How does a small protein hold a surface that mixes lysines, polar side chains and oily groups? Charges need partners, buried polar atoms need hydrogen bonds, and nonpolar surfaces need a close fit. Here a nanobody faces that problem on a maltodextrin ABC transporter ATP-binding protein from Mycoplasmatota, or possibly one domain of it.

Target sequence: MKLGDKIILINEGRIIQHSSPQELYEKPLNLFAAKFIGYPEINLIKQDQNYSYYIRHNKIKIDEKSLKPNAIVVNKKHLGENINYTLEFNNFKINLLSKNNYEISSKLHISFDDKDILKYNQKGELVS

Starting nanobody: EVQLVESGGGLVQAGGSLRLSCVASGINVEFTQLAWYRQPPGNERDWVATIDLDNTEYADSVKGRFTVSRDNAKNTLYLQMNSLEPEDTATYYCWDNDRKIWGQGTLVTVSS

Backbone model:
């Protein structure tokens, strides 16, 4: 048994997930776990009456040469080898790390694979 | 493999209406930036409309007359075209902006 193979995440005295660090990052079973684990924080990209939809920053694809860009760089902060960008995408702010240099006010196209989108119900439970 | 298949084109009188469909496979239309382009005879492709999640945008020439929408259950993008003018005569193409993939096109002819 290797030390650190599994992590127990506890919130308000209850175990909410007991899994490997990779599984906890990639498939957080509740929204608290999703927001607590990882940097930058998991990004909200859509919300309706029943569901909220999230994606990890490293699953967001960027295209600088899109015919119709859908995001604007509104802030950047250097973090050593990476830059933490804040993008405005629809009515949401998206944070992602990149080594590429983008200027504030530049337009980018971001896109998502359906398999990388995490869907949570109103109780904060992972549904897909 | 991603495929986009347009249908619904045809001959219509000026002032009439048509609804174009673009049935997608290999993508999820709900989370894909999709667009309609048109190519008038002998001309280049022109942007018509874009849908990205819940946001829509339109070219000035079609604003108020055309509506882009989708049906997630049928994985289908639509273009409702009202108050058609002869200038709207073109081959209409569905475009996946995320993956840079064109459909085959559907011809719309508006007669005066």
């Amino acid at each position: 048994m290797k030390l650190g193979d599994k992590i127990i995440l506890i919130n308000e005295g209850r175990i909410i997930q007991h899994s490997s660090p990779q599984e906890l990052y990639e498939k957080p079973l509740n929204l608290f776990a999703a927001k607590f684990i990882g940097y930058p924080e998991i990004n909200l990209i859509k919300q309706d009456q029943n569901y909220s939809y999230y994606i990890r920053h490293n699953k967001i694809k960027i295209d600088e040469k899109s015919l119709k860009p859908n995001a604007i760089v509104v802030n950047k902060k250097h973090l050593g080898e990476n830059i933490n960008y804040t993008l405005e995408f629809n009515n949401f702010k998206i944070n992602l790390l990149s080594k590429n240099n983008y200027e504030i006010s530049s337009k980018l196209h971001i896109s998502f694979d359906d398999k990388d989108i995490l869907k949570y119900n109103q109780k904060g439970e992972l549904v897909s | 493999e991603v495929q986009l298949v347009e249908s619904g084109g045809g001959l219509v009188q000026a002032g009439g209406s048509l609804r174009l469909s673009c049935v997608a496979s290999g993508i999820n239309v709900e989370f894909t930036q999709l667009a309609w382009y048109r190519q008038p005879p002998g001309n280049e492709r022109d942007w018509v409309a874009t849908i990205d999640l819940d946001n829509t945008e339109y070219a000035d020439s079609v604003k108020g007359r055309f509506t882009v929408s989708r049906d997630n259950a049928k994985n289908t993008l639509y273009l409702q075209m009202n108050s058609l003018e002869p200038e709207d005569t073109a081959t209409y193409y569905c475009w996946d902006n995320d993956r840079k993939i064109w459909g085959q096109g559907t011809l719309v002819t508006v007669s005066s």

Every structure and outcome here is computed, not measured in an assay. Numbering runs sequentially along each chain, without an antibody scheme. All replacements are in the binder, and each round is compared with the working design, the best so far.

## Round 1

Q: Could you tell me whether Q33->K/D54->Y improves the binder's affinity?

A: No, predicted affinity drops sharply. Binder Q33, in CDR1, hydrogen-bonds to the target's K68 backbone and rests against its H109, while D54, in CDR2, only grazes target K46. Lysine may be unwelcome beside another lysine, but the variant cannot be placed reliably, so its contacts are unknown.

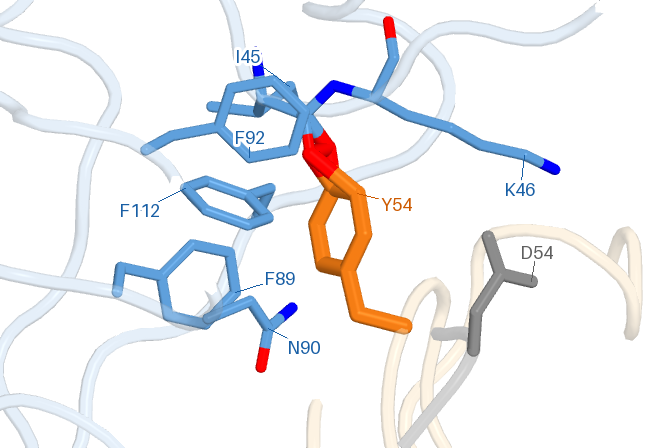
D54->Y near target K46, F89 and N90, with the old side chain gray, the new one orange and target residues blue. In every panel, a dashed line is a polar contact in that particular model; the description keeps to bonds found in a majority of the models.

## Round 2

Q: Does the E30->Y/N97->S variant enhance binding?

A: No, it greatly reduces predicted binding. Binder E30, in CDR1, forms a salt bridge with target K46, and N97, in CDR3, hydrogen-bonds to target S66. Tyrosine removes the charge and serine shortens the reach, but without a dependable pose neither can be singled out.

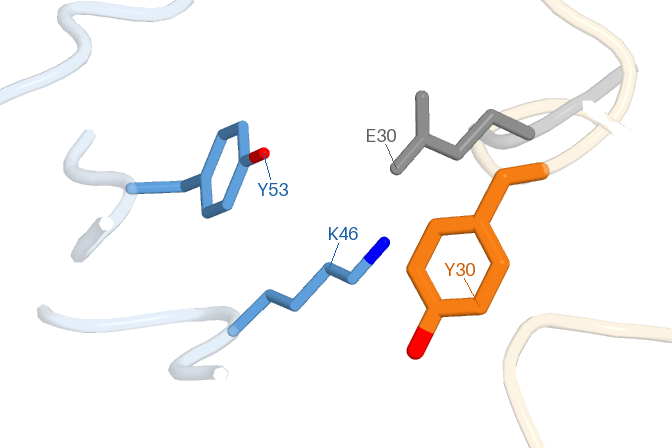
E30->Y near target K46 and Y53.

## Round 3

Q: Does Q33->E/D98->N hurt or help binding?

A: It hurts badly, the prediction says. Binder D98, in CDR3, hydrogen-bonds to target H109 and lies against S111. Both replacements preserve shape but change charge and hydrogen-bond donors, and the pose becomes uncertain. Shape alone seems insufficient at one position or both.

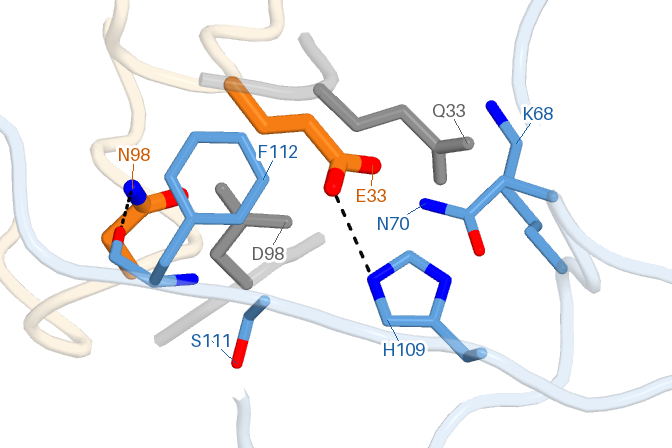
Q33->E/D98->N near target K68, N70, H109 and S111.

## Round 4

Q: How would F31->L/N97->S change engagement with the target?

A: It weakens modelled engagement greatly. Binder F31, in CDR1, nestles against target Y53 and I117, and leucine offers less flat surface. No reliable pose emerges, though, and N97->S also appears in round 2, so the lost ring may not be responsible.

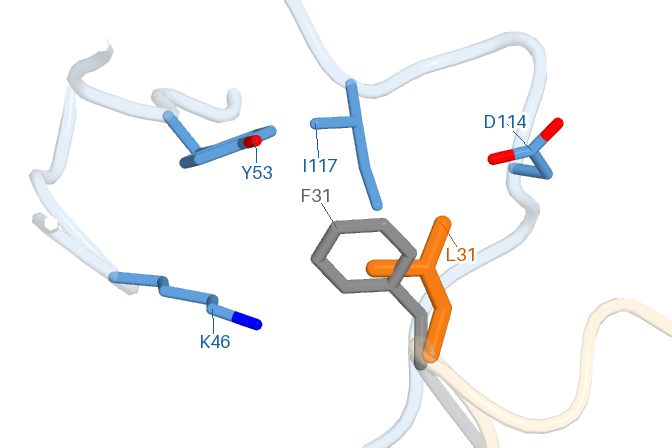
F31->L near target Y53 and I117, overlaid on the working design's pose.

## Round 5

Q: Is N97->Q/R99->H an improvement over the working design?

A: No, it is a long predicted step backward. Glutamine lengthens the side chain that bonds to target S66, and histidine replaces a CDR3 arginine that merely brushes target F112 and D113. The placement is uncertain, and these few old contacts do not explain so large a loss.

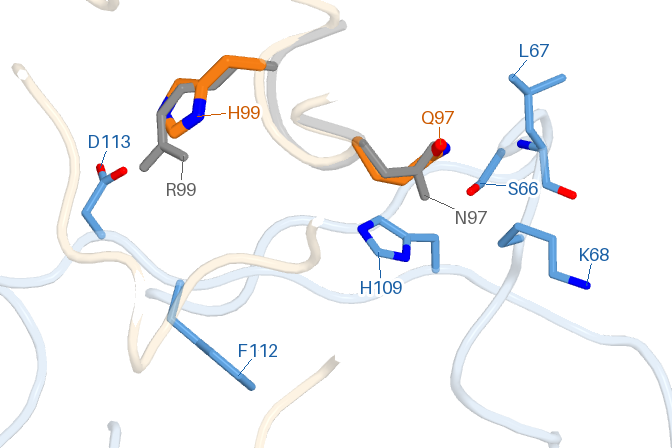
N97->Q/R99->H near target S66, H109, F112 and D113, overlaid on the working design's pose.

## Round 6

Q: Could you tell me whether Q33->S/D98->I improves affinity?

A: No, computed affinity falls steeply. Both original residues touch target H109. Serine is probably too short to reach glutamine's partners, and isoleucine's side chain cannot hydrogen-bond. The variant finds no convincing position.

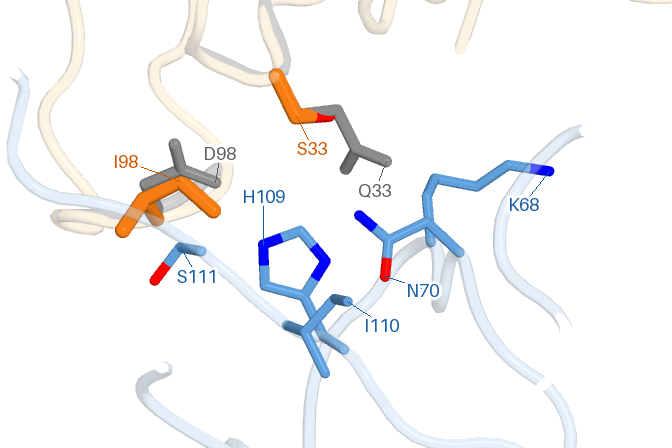
Q33->S/D98->I near target K68, H109 and S111, overlaid on the working design's pose.

## Round 7

Q: Does L53->I/R99->Y enhance binding?

A: No, predicted binding is much reduced. Binder L53, in CDR2, leans on target F89. Isoleucine stays oily but branches nearer the backbone, while tyrosine removes a peripheral charge. With no trustworthy pose, the cause remains open.

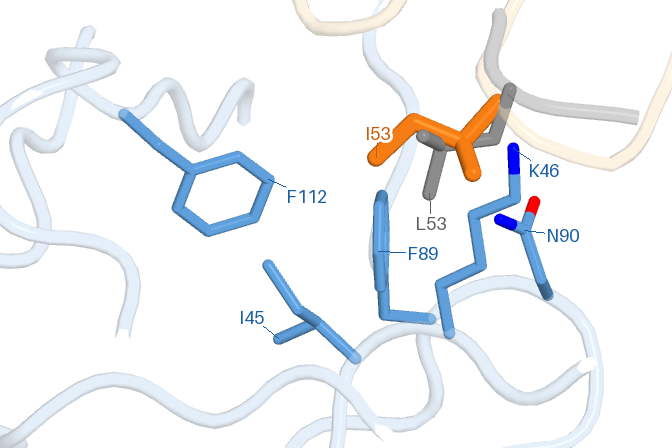
L53->I near target I45, F89 and F112, overlaid on the working design's pose.

## Round 8

Q: Does D52->V/N97->V hurt or help?

A: It hurts predicted binding severely. Binder D52, in CDR2, hydrogen-bonds to target N70, as binder N97 does to target S66. Valine can make neither bond and may offer too little packing in exchange, although the model cannot place it reliably.

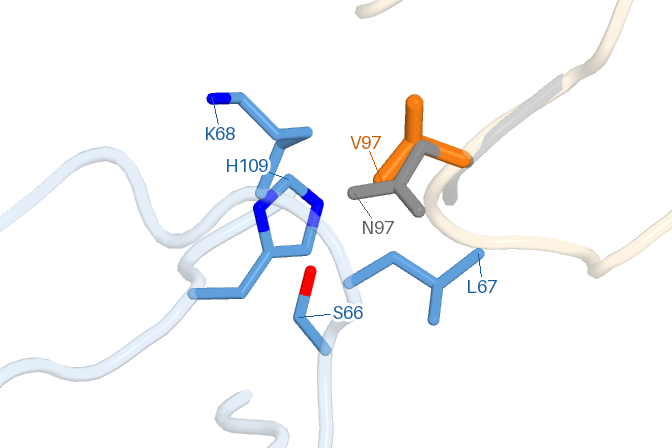
N97->V near target S66, K68 and H109, overlaid on the working design's pose.

## Round 9

Q: How would N28->R/L53->T change engagement?

A: It weakens computed engagement greatly. Binder N28, in CDR1, touches and hydrogen-bonds to target D114. Arginine could in principle pair with that acid, but no dependable pose shows it doing so. Threonine also offers target F89 less nonpolar surface than leucine.

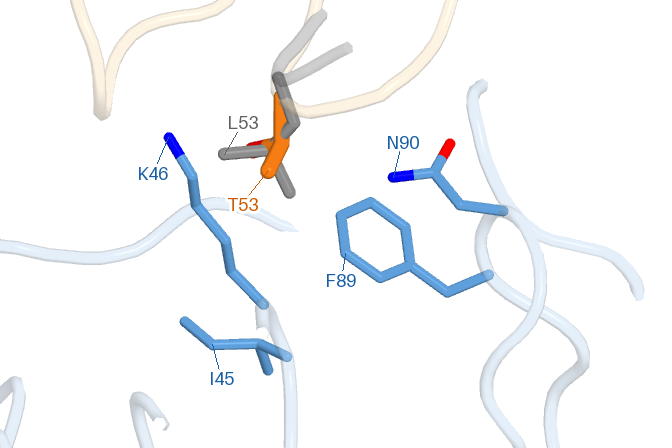
L53->T near target I45, F89 and N90, overlaid on the working design's pose.

## Round 10

Q: Is D52->Q/D98->S an improvement?

A: No, it is predicted to be far worse. Both new residues can hydrogen-bond, but their reach differs from that of the aspartates serving target N70 and H109, and two negative charges disappear. The pose is too uncertain to separate these effects.

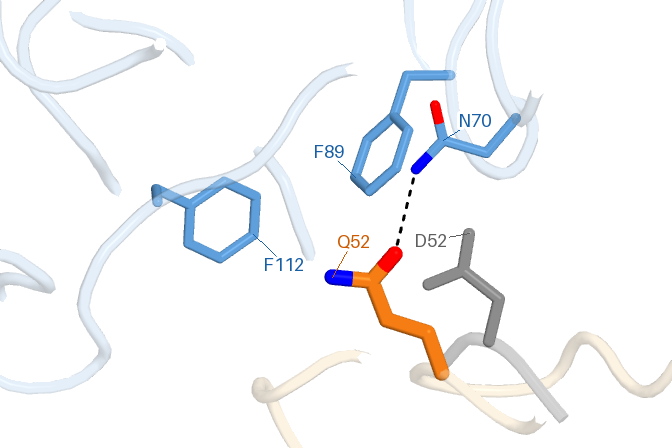
D52->Q near target N70, F89 and F112.

## Round 11

Q: Could you tell me whether D52->Y/L53->F improves affinity?

A: Yes, predicted affinity improves. Binder Y52 trades aspartate's hydrogen bond for packing against target N70 and F89. Where leucine meets only target F89, binder F53 also reaches I45, K46, N90 and F112. The two rings plausibly cover this largely nonpolar patch better, though their contributions cannot be separated.

Elsewhere, binder E57 loses its salt bridge to target K68, and binder N28 now bonds to target D114 through its backbone. Binder E30 packs against target K46 but nears the like-charged D48. This variant becomes the working design.

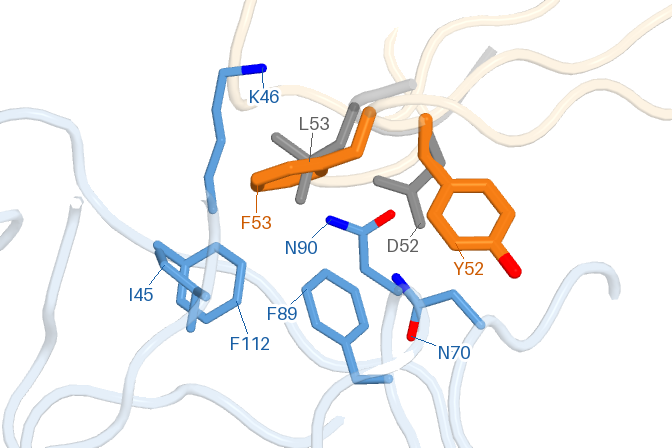
D52->Y/L53->F near target I45, K46, N70, F89, N90 and F112.

## Round 12

Q: Does N55->D/N97->D enhance binding?

A: No, it strongly reduces modelled binding. Binder N55, in CDR2, hydrogen-bonds to target N90, and binder N97 now bonds to both target S66 and H109. Aspartates lack the amide donors and are costly to bury, a possible explanation that the unreliable pose cannot confirm.

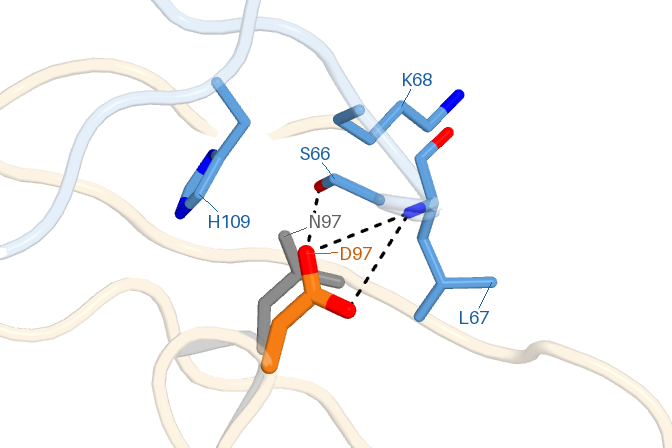
N97->D near target S66, K68 and H109.

## Round 13

Q: Does Q33->R/D98->L hurt or help?

A: It hurts considerably in the prediction. Binder Q33 now bonds to target N70 as well as the K68 backbone. Arginine may crowd that spot, and leucine cannot keep aspartate's bond to target H109. No credible placement results.

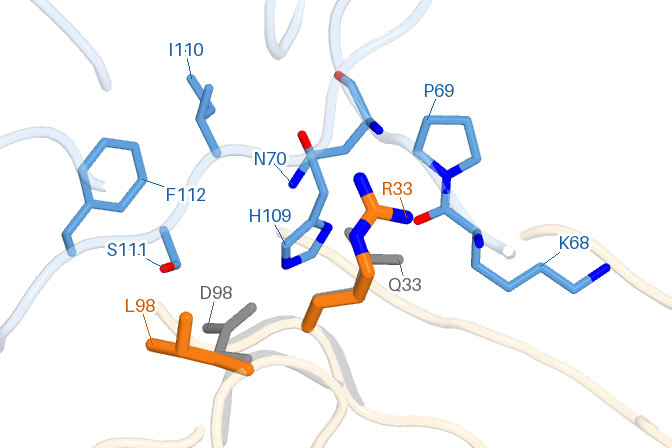
Q33->R/D98->L near target K68, N70 and H109, overlaid on the working design's pose.

## Round 14

Q: How would N28->T/D98->Q change engagement?

A: It weakens predicted engagement sharply, leaving the pose uncertain. Binder N28 bonds to target D114 through its backbone, which threonine could also do. Suspicion therefore leans toward the longer, neutral glutamine beside target H109, since every variant lacking D98 fares poorly.

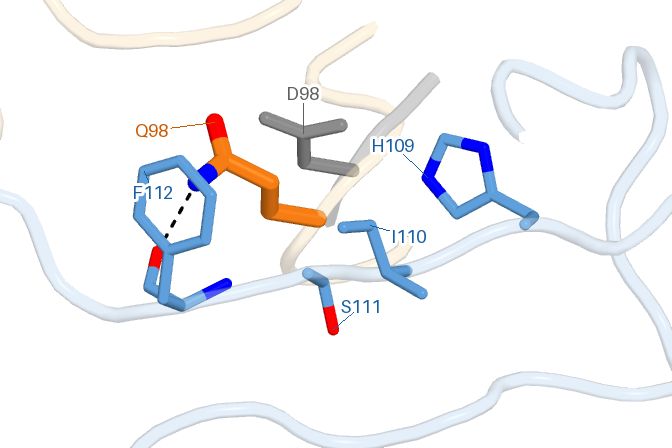
D98->Q near target H109 and S111.

## Round 15

Q: Is N55->T/N97->G an improvement?

A: Yes, a predicted improvement. Binder T55 keeps a hydrogen bond to target N90 and adds another involving the backbone. Binder Y52 gains a bond to the target's N70 backbone and contact with N90.

Binder G97 gives up asparagine's bonds to target S66 and H109, so these are evidently dispensable here. Binder N28 loses its bond to target D114, and binder E30 is no longer close to target D48. Threonine may secure CDR2 while glycine lets CDR3 settle, but neither is tested alone. Both carry forward into the working design.

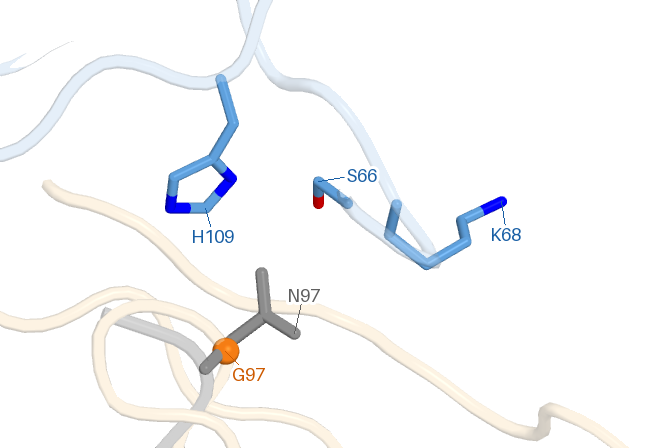
N97->G near target S66, K68 and H109.

## Round 16

Q: Could you tell me whether E30->D/Q33->E improves affinity?

A: No, predicted affinity drops a long way. Binder E30 now only skims target K46 and Y53, whereas binder Q33 engages target K68, N70 and H109. Glutamate cannot donate hydrogen bonds as glutamine does, making it the likelier cause, though no firm pose confirms this.

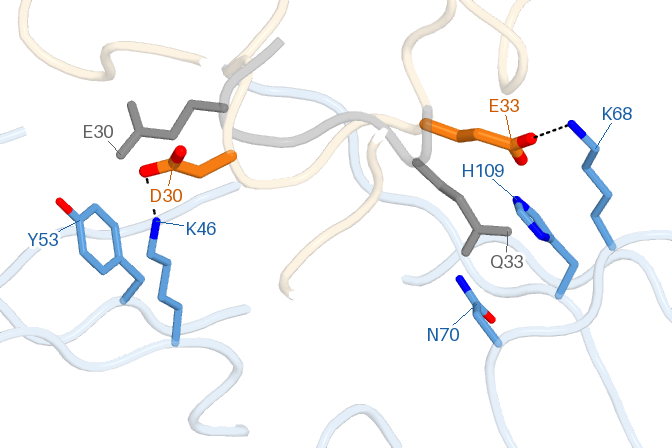
E30->D/Q33->E near target K46, Y53, K68, N70 and H109.

## Round 17

Q: Does Y52->W/F53->S enhance binding?

A: No, computed binding is far weaker. Tryptophan is bulkier than tyrosine and lacks its hydroxyl, while serine removes the ring spanning target I45, F89 and F112. Either could unseat CDR2, and the variant has no reliable placement.

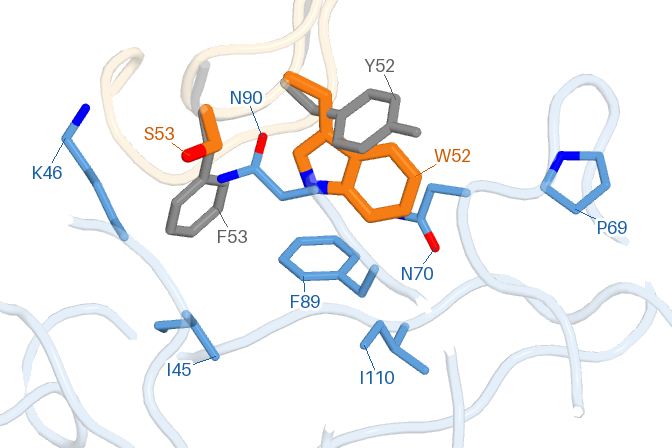
Y52->W/F53->S near target I45, N70, F89 and N90, overlaid on the working design's pose.

## Round 18

Q: Does Y52->N/G97->A hurt or help?

A: It hurts predicted binding greatly. Binder N52 only grazes target N70, F89 and N90, losing tyrosine's packing and hydrogen bond. Binder A97, like glycine, hardly meets target H109. Binder Q33 and F53 loosen from target N70 and N90, respectively, and binder D54 loses a salt bridge to target K46.

New salt bridges, from binder E30 to target K46 and binder R99 to target D113, do not compensate. The contacts point to the missing ring, although alanine could also restrict its loop.

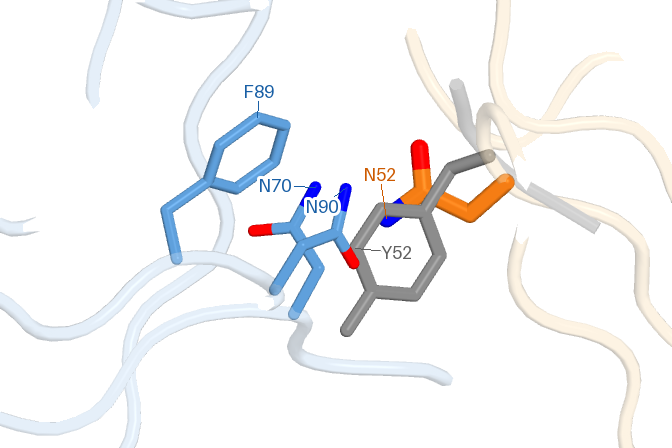
Y52->N near target N70, F89 and N90.

## Round 19

Q: How would E30->P/F53->Q change engagement?

A: It weakens modelled engagement severely. Proline constrains the CDR1 backbone at a position with little target contact, and glutamine puts a polar amide where phenylalanine meets target I45, F89 and F112. The pose is uncertain, but the result resembles the other polar replacements at binder position 53.

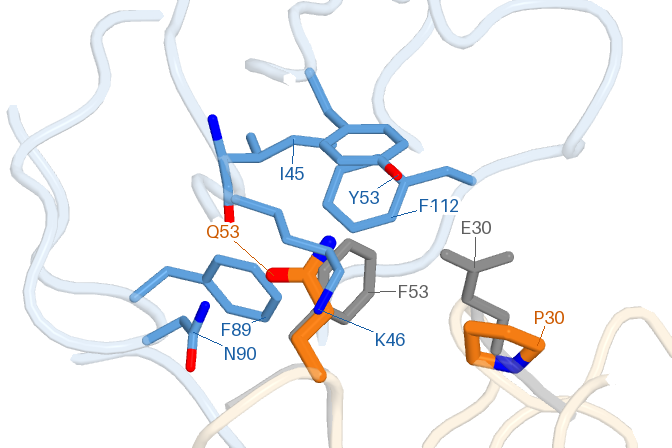
E30->P/F53->Q near target K46, Y53, F89 and F112, overlaid on the working design's pose.

## What the predictions favor

The best design comes from round 15 and carries D52->Y/L53->F/N55->T/N97->G. It is predicted to bind far better than the start, with moderate confidence in its interface.

Final nanobody: EVQLVESGGGLVQAGGSLRLSCVASGINVEFTQLAWYRQPPGNERDWVATIYFDTTEYADSVKGRFTVSRDNAKNTLYLQMNSLEPEDTATYYCWDGDRKIWGQGTLVTVSS

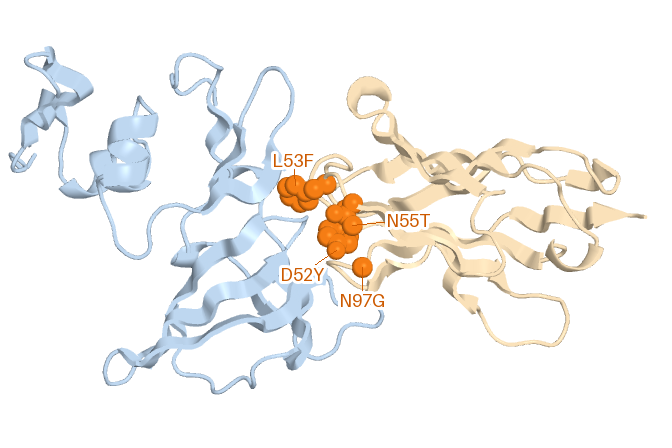
The final complex, with the target pale blue, the binder pale orange and side chains that differ from the start as orange spheres.

Because replacements come in pairs, preferences at single positions are inferences. The predictions favor an aromatic pair in CDR2: Y52 against target N70, F89 and N90, and F53 across target I45, F89 and F112. Beside them, binder T55 hydrogen-bonds to target N90, and binder D54 pairs with target K46.

Around target H109, they favor keeping binder Q33, a neutral amide that also bonds to target K68 and N70, and binder D98, a short acid, with glycine at 97. Binder F31 supplies a ring for target Y53 and I117. Binder W47, W95 and K100 meet target K68, L67 and D63, respectively, but remain untested.

The modelled results argue against polar side chains at binder position 53, charge at 33, replacing D98, and giving up the ring at 52 for extra salt bridges at the rim.